Client: The target is a GAF domain-containing protein from Actinomycetes: MPAPHRGSMRPDDGDAFRHCVRLARRETGLPLVFGGRVGTGGLRLTEFAGARTDAIRGLHVARGRGLGGVVLEHGRPHAVTDYVPATTITHDYDDPVRGEGIRSIVAAPVTVRGGVRGVLYAAVRDVHPLGDRATTALSELSRRLAGELAVRDEVDRR

The starting binder is a nanobody: EVQLVESGGGLVQPGGSLRLSCAASGFSISRYLMAWFRQAPGKEREGVSGIYVFLGSTYYADSVKGRFTISSDNAKNTVYLQMNSLRPEDTAVYYCARAPEGVFLTDKEKDFDYWGKGTLVTVSS

Predicted complex (target, then binder):
């Protein structure tokens, strides 16, 4: 029987990410929104709305690698209109990305007190520029999530 | 519930113009792909134009490019089709349609889940 190891006195931050991912998909209408929290050595992709497969579930994304790794390292949003030929990211994750059919994608950091706590993504399965509208929407939702995490952190300190 | 109500059809001479409206209720158009289809007598229903409202992304059938313009007004929850330089072959019943949440740009009839009753456009001398 598994035992609780963390969050026995506080909600798991995974629920905040899950809620935000669901809200982001509802607000944008985009076919795929997902996210992951920073852990040892990078991100783990754990929260999804609109996924058709399990190809990217649980994927570990290293700092500086792939789209999420670039966002984690630089602390600012990044987008690619076509993931497949993109030259602004490394291609360590091409098989899972292809498995979910991701083509155009944007990611934004969830930053709390100057530290990136996670990354949120929105994607479509066609080559189509997502533009400033998608980046702005995702960044706003990331900022709201960051505010919730900051409140949780402050409660824990008290 | 979800309703789509088309208006603006009628009889017009070749070379003329019409503006179709699709008033949506029961949902916000702002996060959906909205499209116009048409069906001429004896023909299959075909895609005319669509707009993914959140991004403002549009598409047009080749037969209407340069003559038709799709647009939206989120405050009125309405999609428009401005049809210029009309030809007799544009005669059809025009339908407004909505794709399900999470569907991106498609012109395939089977990918749309809600339909208006249509408005008749006749282009004739």
């Amino acid at each position: 029987m598994p035992a609780p190891h963390r969050g026995s006195m506080r909600p798991d931050d995974g629920d905040a990410f899950r809620h935000c991912v669901r809200l982001a998909r509802r607000e944008t209408g985009l076919p795929l929104v997902f996210g992951g929290r920073v852990g040892t050595g990078g991100l783990r992709l754990t929260e999804f709305a609109g996924a058709r497969t399990d190809a990217i579930r649980g994927l570990h994304v290293a700092r500086g690698r792939g789209l999420g790794g670039v966002v984690l390292e630089h602390g600012r949003p990044h987008a690619v209109t076509d993931y497949v030929p993109a030259t602004t990211i490394t291609h360590d994750y091409d098989d899972p990305v292809r498995g979910e059919g991701i083509r155009s994608i944007v990611a934004a950091p969830v930053t709390v007190r100057g530290g990136v706590r996670g990354v949120l993504y929105a994607a479509v399965r066609d080559v189509h520029p997502l533009g400033d509208r998608a980046t702005t929407a995702l960044s706003e939702l990331s900022r709201r999530l960051a505010g919730e995490l900051a409140v949780r952190d402050e409660v824990d300190r008290r | 519930e979800v309703q789509l109500v088309e208006s603006g059809g009628g009889l017009v001479q070749p070379g003329g113009s019409l503006r179709l409206s699709c008033a949506a209720s029961g949902f916000s158009i702002s996060r959906y792909l909205m499209a116009w289809f048409r069906q001429a007598p004896g023909k299959e229903r075909e895609g005319v134009s669509g707009i993914y409202v959140f991004l403002g992304s549009t598409y047009y059938a080749d037969s209407v490019k340069g003559r038709f313009t799709i647009s939206s007004d989120n405050a009125k929850n309405t999609v428009y089709l401005q049809m210029n330089s009309l030809r007799p072959e544009d005669t059809a019943v025009y339908y407004c349609a909505r794709a399900p949440e999470g569907v991106f740009l498609t012109d395939k009839e089977k990918d749309f889940d809600y339909w208006g009753k249509g408005t008749l456009v006749t282009v004739s001398s």

Where on the target are we looking?

Consultant: At a patch made of helical residues R25 to T28, R133, A134 and A137, strand residue V124, and loop residues G29, L30, P31, D126, H128 and L130. Numbering is sequential along each chain, with no antibody scheme. Every structure and outcome here is a model's prediction, not a measurement.

Client: What does E101→L do, in the binder's CDR3?

Consultant: E101 has no assignable contacts, because the model cannot settle on how the starting nanobody sits. The mutation is predicted to boost binding greatly and becomes the baseline. L101 rests against target R26 and G29. Leucine probably suits the arginine's hydrocarbon stem and the exposed glycine better than a carboxylate, which is costly to bury.

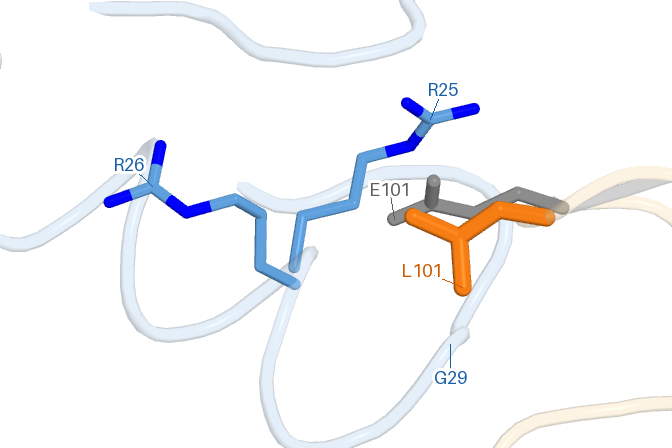
E101→L beside target R25, R26 and G29, with the old side chain gray, the new one orange and target residues blue. In every panel, a dashed line is a polar contact in that particular model; a bond that most other predictions lack is treated as absent in the text.

Client: And F104→L, in the same loop?

Consultant: F104 lies against target V124 and H128. This variant ranks worse, so phenylalanine stays. L104 touches target P31 and V124, leaving H128 to the binder's L105. The smaller side chain may cover this surface less well than a flat ring.

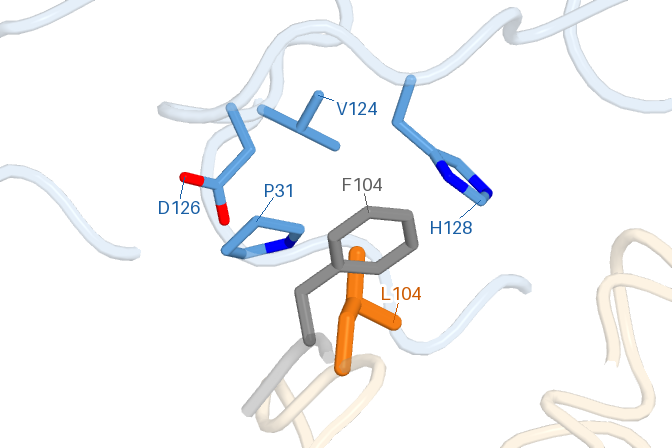
F104→L near target P31, V124, D126 and H128.

Client: What about G102→K, also in CDR3?

Consultant: G102 makes a backbone-to-backbone hydrogen bond with target G29. By the model, the variant is far less likely to bind, and it has no reliable placement. Such a close approach of backbones probably leaves little room for lysine, or needs a bend that favors glycine.

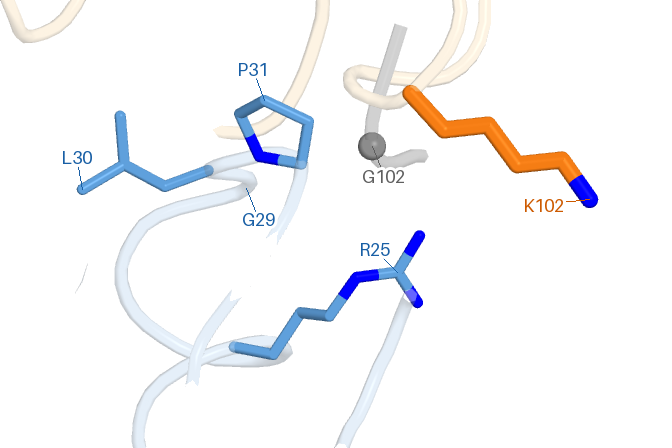
G102→K laid onto the earlier design's pose, with target R25, G29, L30 and P31.

Client: How does F54→Q fare, in CDR2?

Consultant: F54 contacts target T28 and R133, and its backbone hydrogen-bonds to R133. The variant ranks far worse, with no settled binding mode. Polar glutamine likely cannot replace the broad nonpolar face that the ring offers these helical residues.

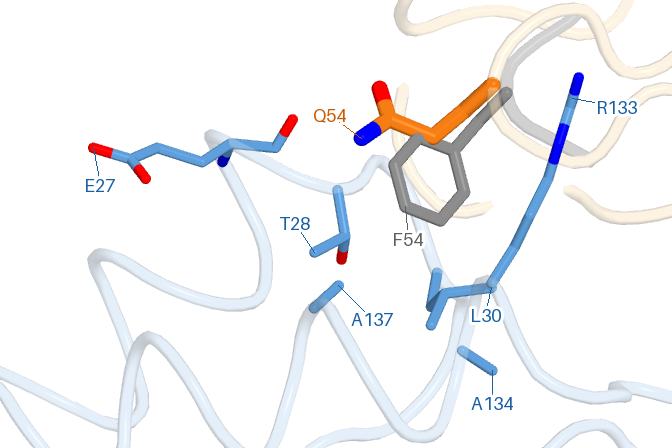
F54→Q among target E27, T28, L30, R133, A134 and A137.

Client: What happens with F104→W?

Consultant: This replaces the CDR3 ring that meets target V124 and H128. It is predicted to diminish binding. W104 keeps those partners, reaches target P31 and hydrogen-bonds to D126, so the contacts alone don't explain the decline. The larger ring may simply fit less comfortably.

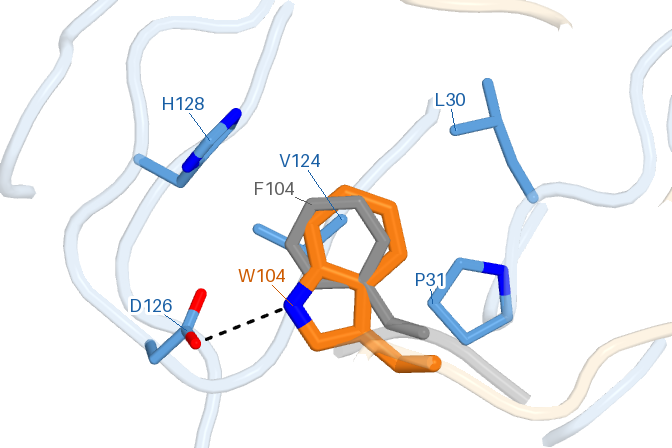
F104→W with target L30, P31, V124, D126 and H128.

Client: And I29→S, in the binder's CDR1?

Consultant: I29 has no consistent contact with the target. The variant ranks far worse, and the model can no longer place it with confidence. No direct contact accounts for this. Isoleucine here may tuck into the nanobody and support its loops, which a small polar serine would do poorly.

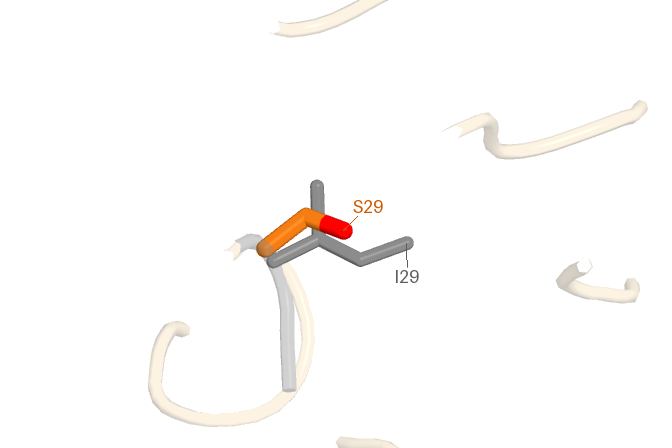
I29→S in the binder, with no target residue close enough to be drawn.

Client: What does L55→A do?

Consultant: L55, in CDR2, leans on target R133. The mutation is predicted to diminish binding sharply, leaving the pose uncertain. Alanine is probably too short to fill the space beside the arginine's stem.

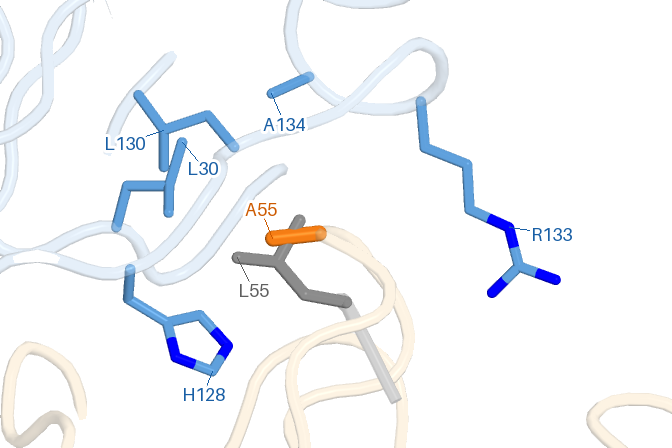
L55→A near target L30, H128, L130, R133 and A134.

Client: How about S57→F, further along CDR2?

Consultant: S57 touches target H128 and hydrogen-bonds to it. The variant ranks worse. F57 contacts target H128 and L130 but lacks the hydrogen bond. Elsewhere, binder L55 gains target A134 and binder L105 gains H128, while binder F54 stops resting against R133. The added contacts apparently don't repay the lost bond and the rearrangement.

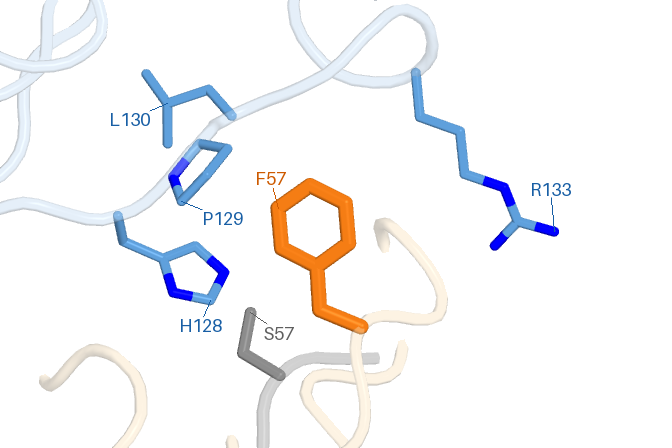
S57→F beside target H128, P129, L130 and R133.

Client: What is the prediction for F104→Q?

Consultant: The baseline still has F104 against target V124 and H128. With glutamine, the model finds binding far less likely and gives no dependable pose. Since leucine and tryptophan cost less, nonpolar bulk seems to be the main need here, with phenylalanine the best fit of those tried.

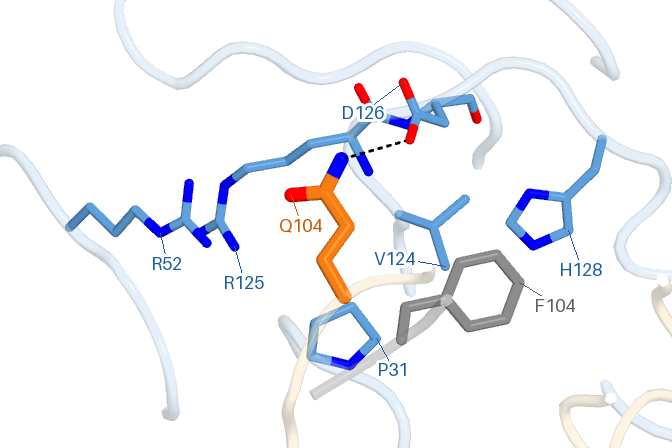
F104→Q with target P31, R52, V124, R125, D126 and H128.

Client: And Y52→I, in the binder's CDR2?

Consultant: Y52 lies over target G29 and L30 and hydrogen-bonds to the backbone of T28, G29 and L30. The variant ranks far worse, and its position on the target is unresolved. Isoleucine removes both ring and hydroxyl, so this variant alone cannot say which matters.

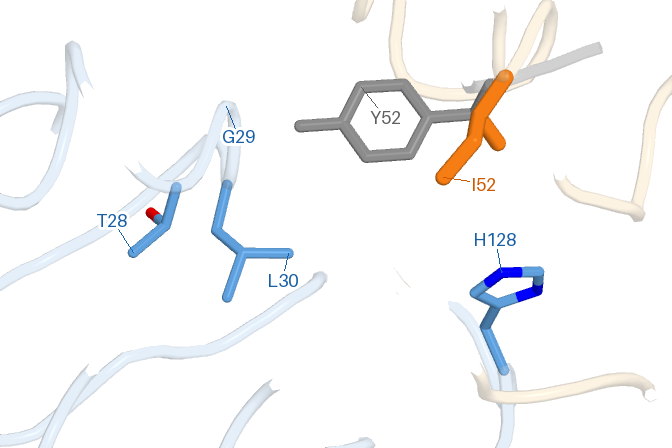
Y52→I near target T28, G29, L30 and H128.

Client: What about Y52→F?

Consultant: It replaces the same tyrosine, with its ring over target G29 and L30 and its hydrogen bonds to the backbone there. This variant ranks far better, making E101→L + Y52→F the baseline. F52 keeps the ring contacts without the hydrogen bonds, while binder L55 gains target L30 and binder F104 gains target D126. The ring appears to be what counts. Burying the hydroxyl may cost more than its bonds return, or hold the surfaces slightly apart.

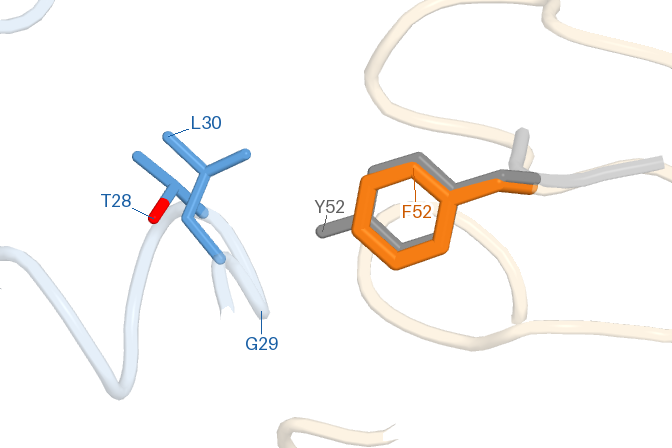
Y52→F beside target T28, G29 and L30.

Client: How does S57→Y compare with that baseline?

Consultant: S57 still touches and hydrogen-bonds to target H128. Tyrosine is predicted to diminish binding greatly. Y57 stays against H128 without the bond, and binder F104 loses target D126. As with phenylalanine, a big ring seems a poor substitute for a compact polar partner.

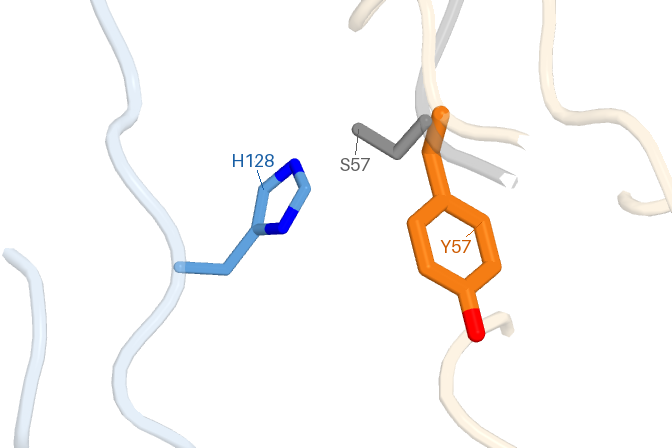
S57→Y next to target H128.

Client: And F52→M?

Consultant: Binder F52 covers target G29 and L30. The variant is far less likely to bind, by the model, and no clear pose emerges. Methionine is nonpolar but flexible, so together with isoleucine it suggests that this stretch of target favors a flat, rigid ring over hydrophobicity alone.

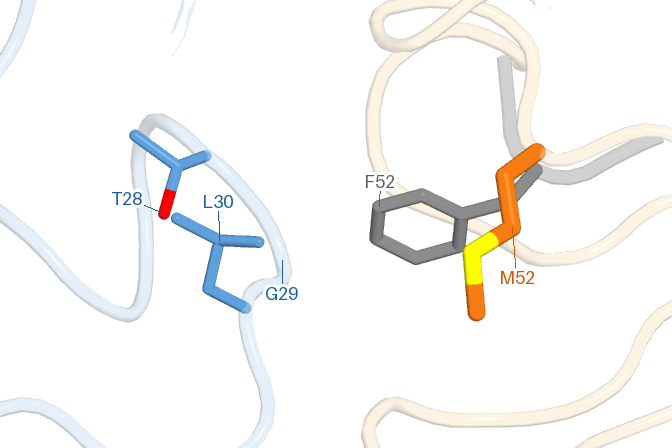
F52→M laid onto the earlier design's pose, with target T28, G29 and L30.

Client: What does R31→V do, in the binder's CDR1?

Consultant: R31 hydrogen-bonds to the backbone of target R26 and lies against E27. The mutation is predicted to boost binding, so the baseline becomes E101→L + Y52→F + R31→V. V31 contacts target T28 instead. A compact nonpolar group may suit the threonine's methyl, and removing a positive charge near target R25 and R26 could also help.

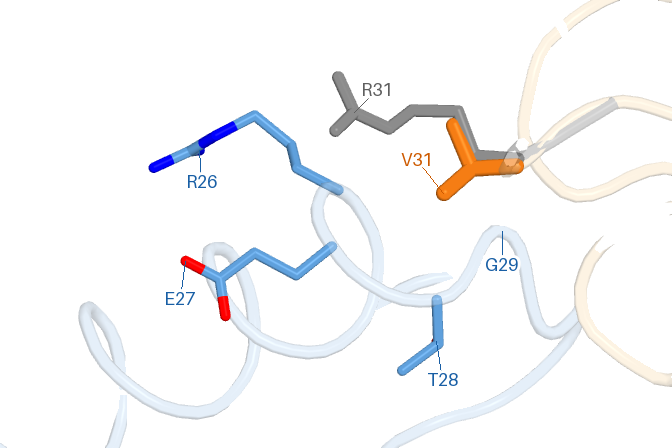
R31→V with target R26, E27, T28 and G29.

Client: How does F52→E fare?

Consultant: The binder's F52 still sits over target G29 and L30. This variant ranks far worse, with no trustworthy placement. Glutamate removes the ring and would put a charge against leucine and backbone carbonyls, probably an unfavorable setting.

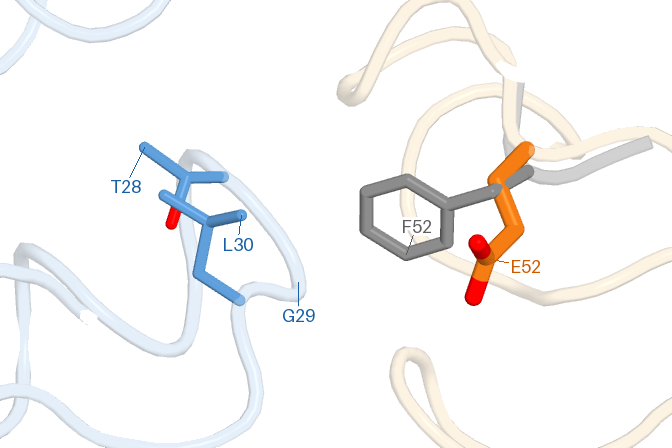
F52→E near target T28, G29 and L30.

Client: And F54→I?

Consultant: Binder F54 meets target T28 and R133, with a backbone hydrogen bond to the latter. Isoleucine is predicted to diminish binding steeply. I54 keeps only T28. Binder L55 takes over the backbone bond to R133 and gains target A134, while binder F104 loses target D126. With glutamine also disfavored, spanning T28 and R133 seems to take the ring's reach and shape.

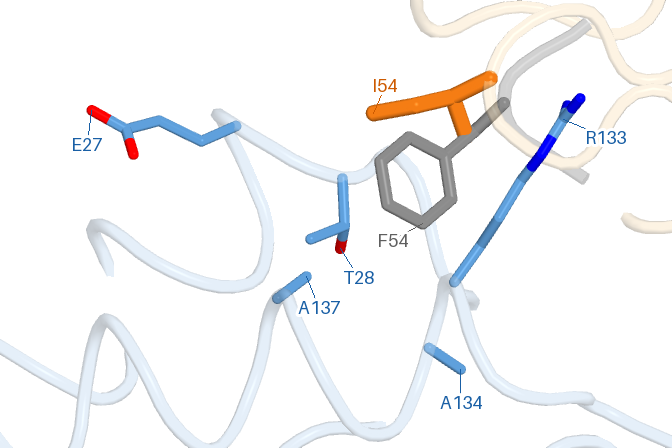
F54→I among target E27, T28, R133, A134 and A137.

Client: What about S57→G?

Consultant: Binder S57 has its contact and hydrogen bond with target H128. The variant ranks worse. G57 only grazes the histidine. Smaller and larger replacements all lose the bond and all fall behind, which suggests that serine's hydroxyl is useful here.

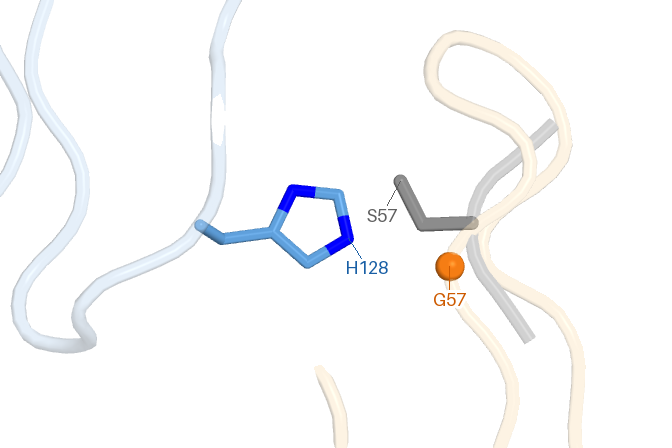
S57→G beside target H128.

Client: What happens with L55→W?

Consultant: In this baseline, binder L55 nestles among target L30, L130 and R133. By the model, tryptophan makes binding far less likely, and the complex has no well-defined arrangement. It is probably too large for a space that alanine underfills.

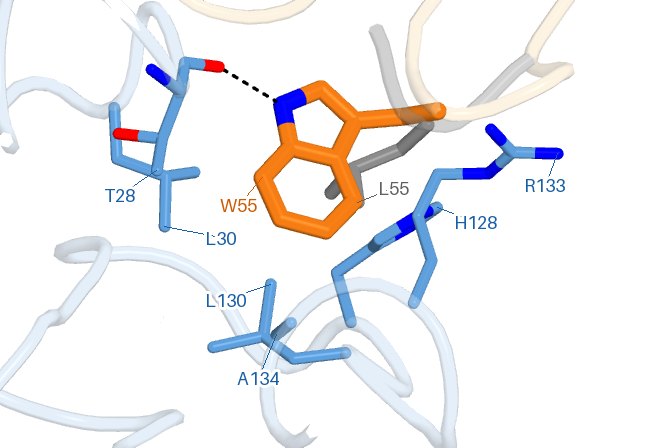
L55→W with target T28, L30, H128, L130, R133 and A134.

Client: Which design is best overall?

Consultant: The one carrying R31→V + Y52→F + E101→L. It ranks far better than the start, and its interface is predicted with confidence. Its sequence is: EVQLVESGGGLVQPGGSLRLSCAASGFSISVYLMAWFRQAPGKEREGVSGIFVFLGSTYYADSVKGRFTISSDNAKNTVYLQMNSLRPEDTAVYYCARAPLGVFLTDKEKDFDYWGKGTLVTVSS

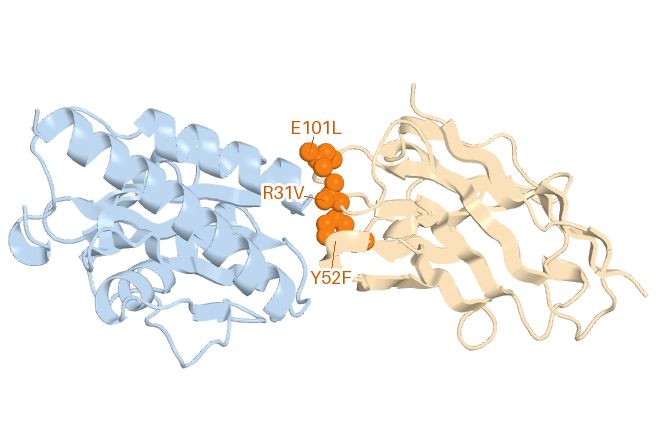
The whole final complex, with the target pale blue, the binder pale orange and the side chains of R31→V, Y52→F and E101→L as orange spheres.

Client: So what does this target want from a binder?

Consultant: The predictions favor closely fitted nonpolar side chains around the target's R26 to P31 stretch. On the binder, that means leucine at 101 against target R26 and G29, phenylalanine at 52 over G29 and L30, and a compact valine at 31 beside T28. Glycine at 102 appears to let the binder's backbone bond to G29.

Across the rest of the site, they favor phenylalanine at binder position 54 to span target T28 and R133, and leucine at 55 among L30, L130 and R133. Position 104 does best with phenylalanine against target P31, V124, D126 and H128, and position 57 with a small serine that hydrogen-bonds to H128.

They disfavor glutamate at binder positions 52 and 101, lysine at 102, and nonaromatic replacements at 52, 54 and 104. They also go against extra bulk at 55, 57 and 104, trimming 55 or 57, and swapping binder I29 for serine, even though it makes no steady contact. Hydrogen bonds alone are a poor guide: the mutations kept at 31 and 52 both give some up, while tryptophan at 104 adds one and ranks worse.